# Mutating a nanobody against a DUF4333 domain-containing protein

The target was a DUF4333 domain-containing protein from Sphingomonadales.

Target sequence: MAALIGCSGGIASATCEDVAARAVEIAASEPIQIRSTADPREIARTPADLRCTASAVLSDERATTLYLRAYDDNGSLMVAYQEHPFD

Starting nanobody, numbered sequentially along the chain: QVQLQESGGGLVQAGGSLRLSCAASGRIPSDYAEGWFRQAPGKEREFVAAIAISDGSTNYADSVKGRFTISRDNAKNTVYLQMNSLKPEDTAVYYCAAFQRLGGRPPSSYWGQGTQVTVSS

Backbone model:
């Protein structure tokens, strides 16, 4: 996954809007893209982990709930996404 | 490792039918789908149809619903795309793929080499 470049505050300064936008960018190179997102919402935040949800429409015509996670990986802020809650 | 080989492409008149086949070597992970994408010259590759390995559920691009049917023969480890009522706008290289439907760890997809479908009016 790609890092959020230029975020000096790390997880503390990240928003679910930013995380959802980043997931769209990451998915652009995948077989199924995220065509749009709506209503990003924060579910949980710690100094090391931000968890969000959003509504999404995918390039294979499915509408789904997108589960989003931002986390630090050796100083890089990473974003992951999936259709199920993160553990 | 999975290798995919398409067959069944060709030239067909508008309104005609073709059946594409995709034979897989190796075991596709159960959380993947198998399906078809297509790419016309100068356009981005687009989703056509998929069938989930785990439960056999199918989904289709709106542009092909009602005309194309995806199916799987588990014994032959082969996926088929039955294409009916073909239109000139269906002209493209069709790619078979095995892929994770959203997210996941690399490798996220495996691809065939493509088979040309040309629909003349």

All structures and binding effects described here were computed, not measured at the bench.

1. The first step was N59Q/R101N/S108Y. The binder's N59, in CDR2, had hydrogen-bonded to target D60. In CDR3, R101 had made a backbone hydrogen bond to target R62 despite their like charges, and S108 had bonded to target E30. I'd call this a heavy loser for predicted binding, so the starting design stayed. No reliable pose emerged; disturbing several polar contacts at once may have been too much.

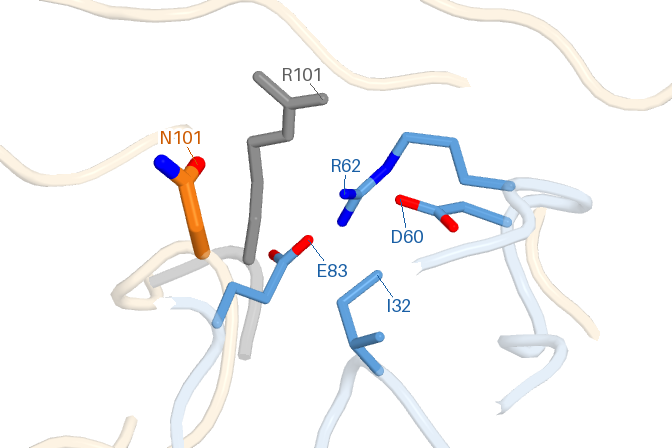
R101N is shown near target I32, D60, R62 and E83, with the old side chain gray, the new one orange and target residues blue. These views use one predicted model apiece and draw its polar contacts as dashes; the text counts only contacts that most of the models share.

2. Next came L102M/G104D in CDR3. L102 had rested against target L58, Y81 and E83, while G104 had no consistent partner. The modelled interaction lost much of the starting design's strength. The nanobody could not be placed confidently, perhaps because the aspartate brought charge near a largely nonpolar surface.

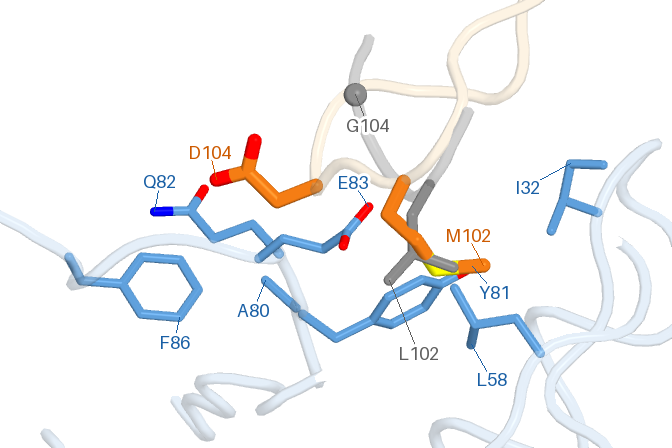
L102M/G104D is shown with target residues including L58, Y81, Q82 and E83.

3. R101L/L102Q/R105Y replaced the arginine beside target R62, the leucine against target L58, Y81 and E83, and a CDR3 arginine with no steady contact. Predicted binding improved greatly, making this the best design so far. The pose shifted: L101 took over the patch formed by target I32, L58, Y81 and E83, and the backbones of binder Q102 and G103 hydrogen-bonded to target Y81. Q102 also touched target Q82, while Y105 bonded to that glutamine and lay against target A80. Binder S108 lost its bond to target E30. Relieving charge repulsion and anchoring the loop's backbone probably outweighed that loss, though the mutations' contributions could not be separated.

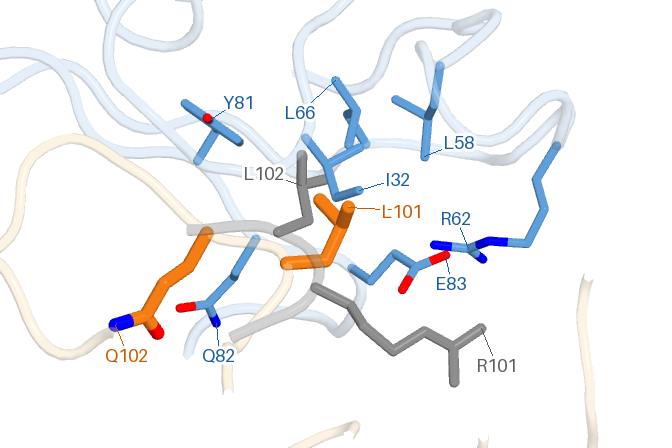
R101L/L102Q is shown with target residues including I32, L58, R62 and Y81.

4. On that new background came N59D/G104Y. N59 had bonded to the backbone of target D60 and touched target R62; G104 had only grazed target I26, V79 and A80. I'd call the pair a big loser for computed binding. There was no dependable pose to inspect, but target D60 might have repelled the aspartate, and tyrosine may not have fitted where glycine had.

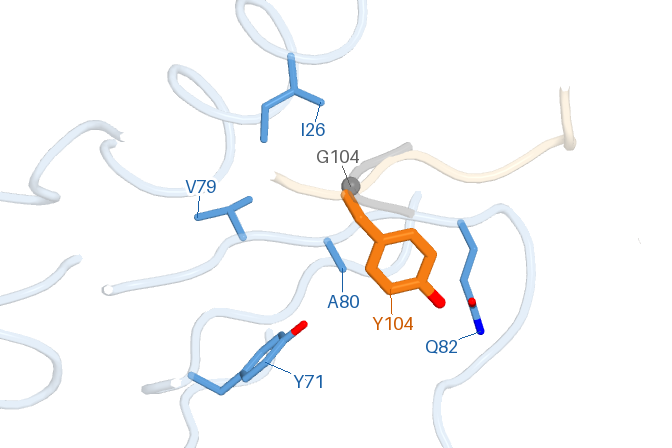
G104Y is shown with target I26, Y71, V79, A80 and Q82.

5. Q102G/G103R changed both residues whose backbones had bonded to target Y81. The predicted interaction was far weaker than that of the best design so far, and its geometry was uncertain. Backbone bonds still depend on side chains: a new glycine could have loosened the loop, while arginine could have crowded its close approach to the target strand.

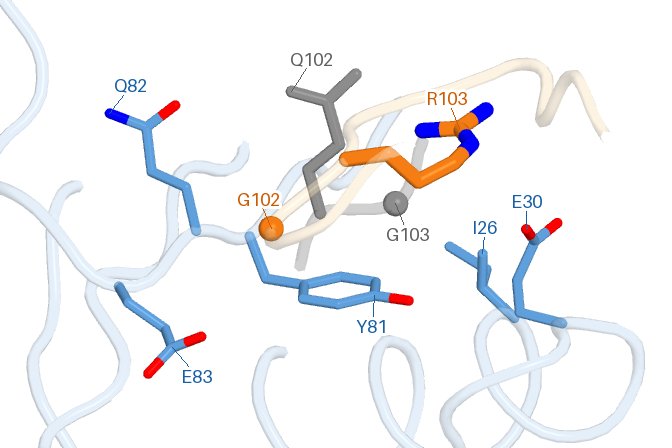
Q102G/G103R is shown with target I26, E30, Y81, Q82 and E83.

6. L101N/Q102F/Y105I altered the leucine on the target's I32 and L58 patch, the glutamine along target Y81 and Q82, and the tyrosine over target A80 and Q82. The computed verdict was much weaker binding, with no convincing pose. I suspected the polar asparagine on a greasy patch, although either other mutation could have contributed.

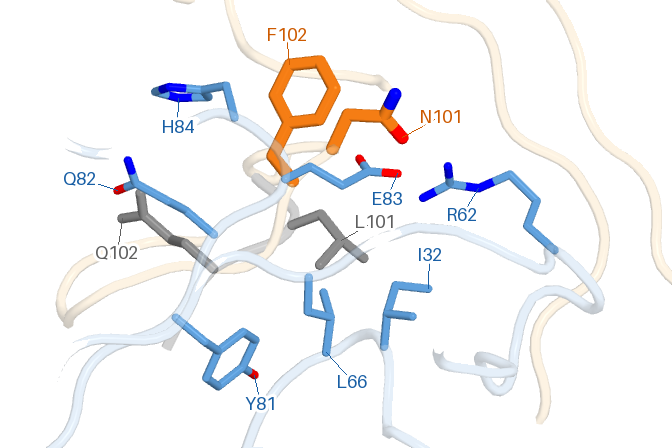
L101N/Q102F is overlaid on the earlier pose, near target I32, L66, Y81 and Q82.

7. S30D/F99W combined a CDR1 serine lacking steady contacts with a CDR3 phenylalanine that had leaned on target P31 and I32. I'd call it a winner for predicted binding, and both mutations were carried forward. W99 met the same two residues, D30 found no regular partner, and the binder's framework D62 gained a backbone hydrogen bond to target E61. The larger ring plausibly covered the nonpolar loop better, though it was not tested alone.

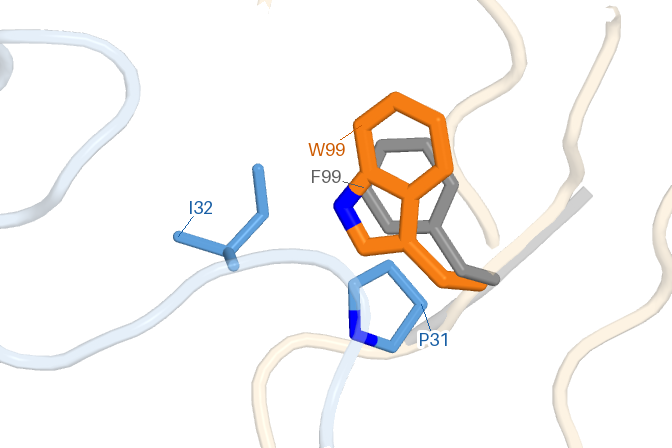
F99W is shown with target P31 and I32.

8. Before L101R/S109N, the leucine had contacted target I32, L58 and E83, and the serine, late in CDR3, had touched target P31. The modelled interaction lost considerable strength against the best design so far. No trustworthy pose resulted, but restoring arginine probably sacrificed nonpolar contact and returned positive charge to the neighborhood of target R62.

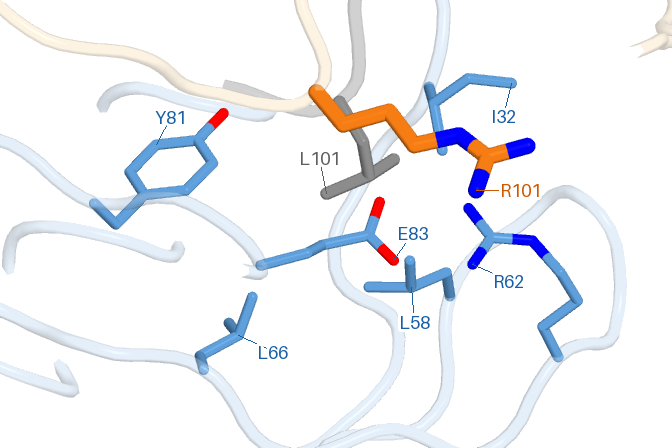
L101R is shown with target residues including I32, L58, R62 and E83.

9. W99F/Q102G shrank the ring over target P31 and I32 and removed the side chain beside target Q82. Predicted binding weakened sharply, and the nanobody's placement became uncertain. Phenylalanine had served at position 99 earlier, so my suspicion fell more on Q102G, shared with step 5, and the flexibility it would add.

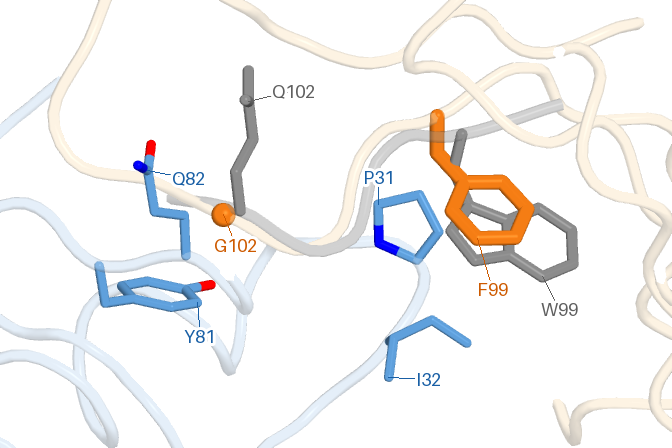
W99F/Q102G is shown with target P31, I32, Y81 and Q82.

10. L101I/Y105W exchanged the leucine against target I32, L58 and E83 and the tyrosine that had touched target A80 and bonded to Q82. I'd call this a major loser for modelled binding. I101 kept the same neighbors, W105 contacted target A80 and F86 but not Q82, and binder D62 lost its bond to target E61. Those losses may have mattered, as may isoleucine's branching near the backbone, but the contacts did not fully explain so large a drop.

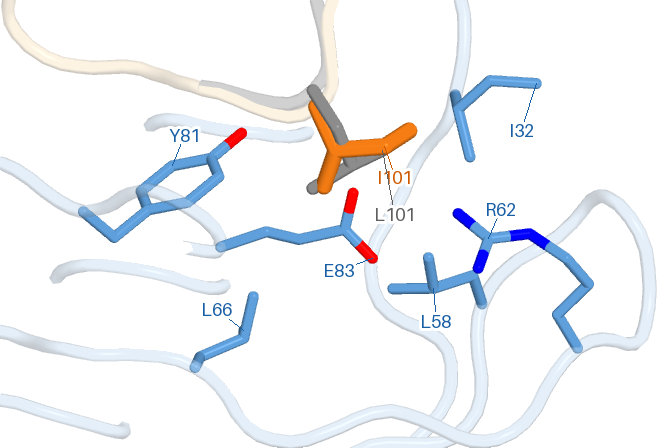
L101I is shown with target residues including I32, L58, Y81 and E83.

11. A52W/Y105F enlarged a CDR2 alanine with no steady contact and removed the hydroxyl from the tyrosine bonded to target Q82. The predicted interaction gained strength, and this became the best design so far. W52 lay against target R62, while F105 contacted target A80, Q82 and F86. Tryptophan's ring suits arginine's flat, charged end, and position 105 apparently could do without its hydrogen bond. Either mutation, or both, could have supplied the gain.

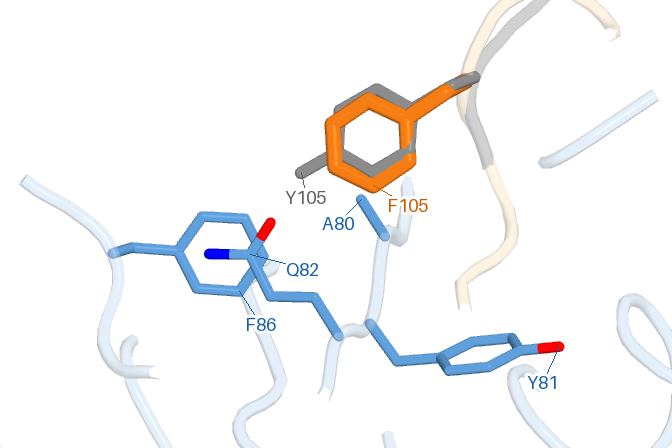
Y105F is shown with target A80, Y81, Q82 and F86.

12. L101V/G103A/S109D changed the leucine on the target's I32 and L58 patch, the glycine paired backbone to backbone with target Y81, and the serine at target P31. Computed binding fell far below the best design so far. Without a secure pose I could only speculate that valine reached too little, alanine crowded the strand, or aspartate sat poorly against proline.

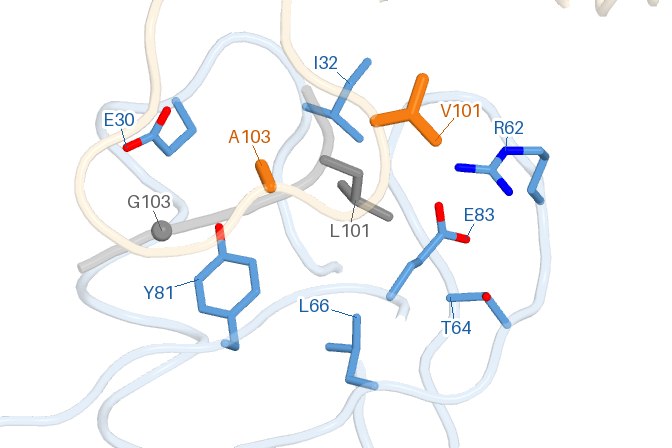
L101V/G103A is overlaid on the earlier pose, near target E30, I32, L66 and Y81.

13. Q102S/F105N shortened two side chains that had touched target Q82, with F105 also reaching target A80 and F86. I'd call it a loser for predicted binding, by a wide margin. S102 kept the backbone bond to target Y81 but no longer touched target Q82, and N105 made no lasting contact. That suggested the backbone bond needed side-chain packing around it.

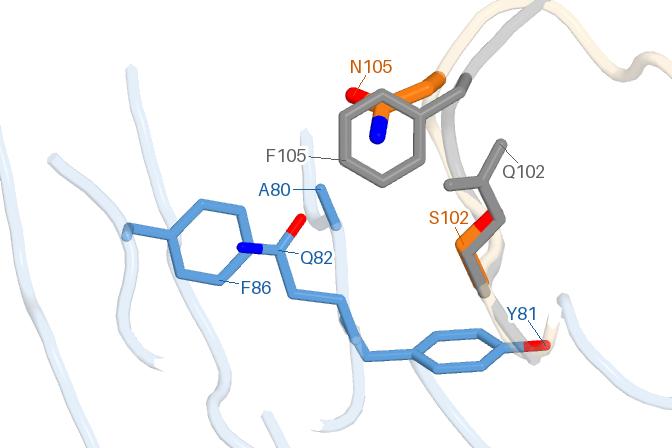
Q102S/F105N is shown with target A80, Y81, Q82 and F86.

14. Q102I/S109Y replaced the glutamine along target Y81 and Q82 and the serine beside target P31. The computed interaction lost a great deal of strength and had no well-defined pose. Isoleucine may have been a poor partner for the target's polar Q82, or tyrosine too bulky beside the proline.

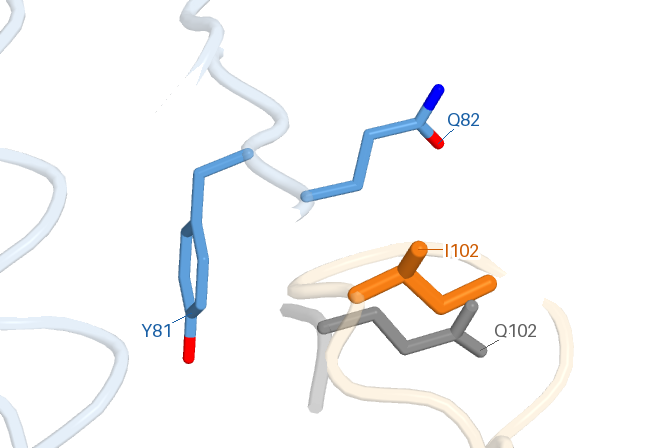
Q102I is shown with target Y81 and Q82.

15. W99V/L101M changed two residues that shared target I32, with W99 also covering target P31, and L101 meeting target L58 and E83. The prediction was for greatly weakened binding, with no credible pose. Valine likely left much of the target loop uncovered, and flexible methionine may not have reproduced leucine's fit.

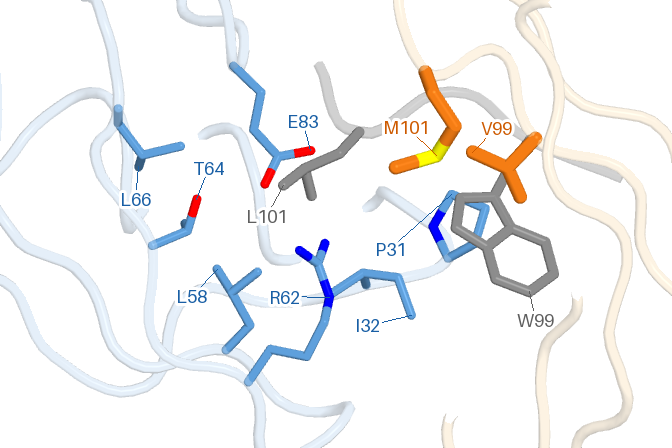
W99V/L101M is overlaid on the earlier pose, near target P31, I32, L58 and E83.

16. In W99F/S109L, both original residues had touched target P31, and the tryptophan also target I32. I'd call this a severe loser for expected binding. The pose was unresolved. Since earlier designs had docked with F99, extra bulk at 109 seemed the likelier problem, perhaps compounded by the smaller ring.

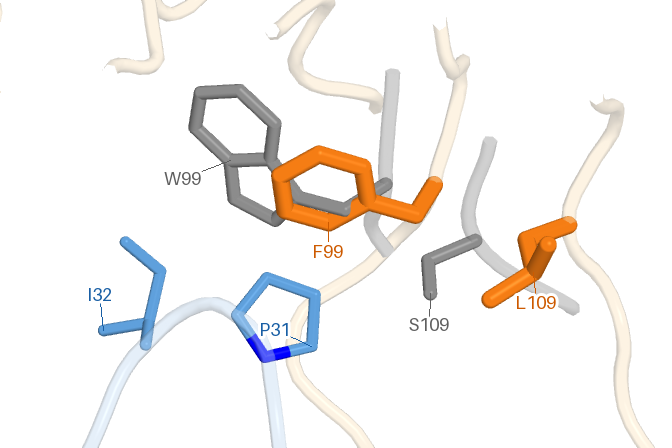
W99F/S109L is shown with target P31 and I32.

17. L101I/G103L/F105M altered the leucine against target I32, L58 and E83, the glycine bonded to target Y81, and the ring over target A80, Q82 and F86. The modelled interaction was much weaker than that of the best design so far. No pose could be trusted, but leucine may have pushed the loop off the strand while the other mutations loosened the packing on either side.

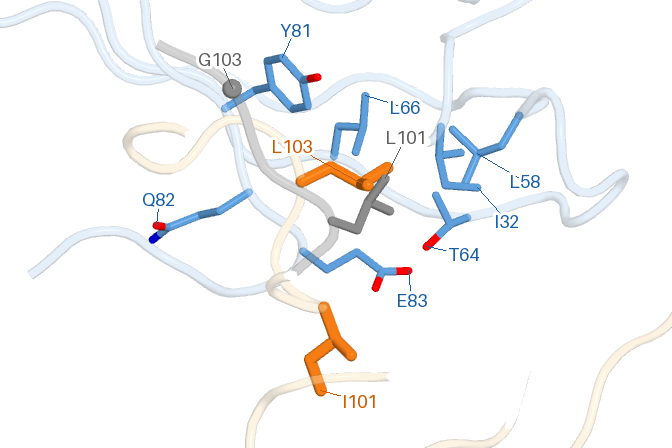
L101I/G103L is overlaid on the earlier pose, near target I32, L58, Y81 and Q82.

The best design overall came from step 11. It carried S30D/A52W/F99W/R101L/L102Q/R105F, had a confidently modelled interface, and was predicted to bind far better than the start.

Final sequence: QVQLQESGGGLVQAGGSLRLSCAASGRIPDDYAEGWFRQAPGKEREFVAAIWISDGSTNYADSVKGRFTISRDNAKNTVYLQMNSLKPEDTAVYYCAAWQLQGGFPPSSYWGQGTQVTVSS

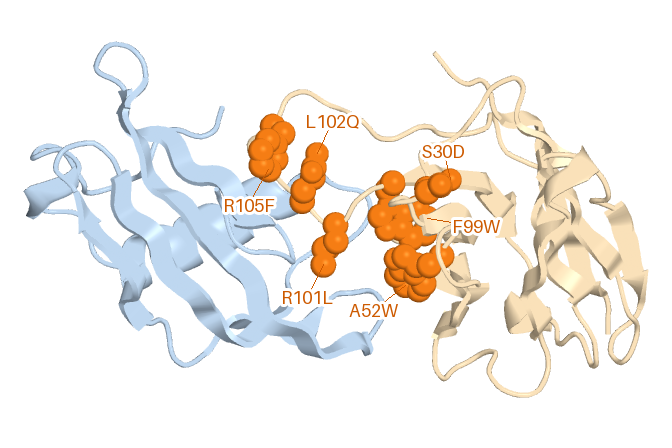
The final complex is shown with the target pale blue, the binder pale orange and the mutated side chains as orange spheres.

The predictions favored a CDR3 that bonded through its backbone to target Y81, flanked by well-fitted nonpolar side chains. In the binder, that meant leucine at 101 against target I32 and L58, glutamine at 102 beside target Q82, glycines at 103 and 104, and phenylalanine at 105 over target A80 and F86. The target's P31 and I32 loop was covered by the binder's aromatic W99, F37 and W111, with a small serine at 109. Along target D60 to R62, the favored design used binder F47, W52 and D62, with a neutral, hydrogen-bonding N59.

The predictions disfavored variants with charged, polar or differently shaped residues at binder position 101, replacements for Q102 or N59, side chains at 103 or 104, nonaromatic residues at 99 or 105, tryptophan at 105, or anything larger than serine at 109. Because every step combined mutations, these preferences remained inferences about the individual positions.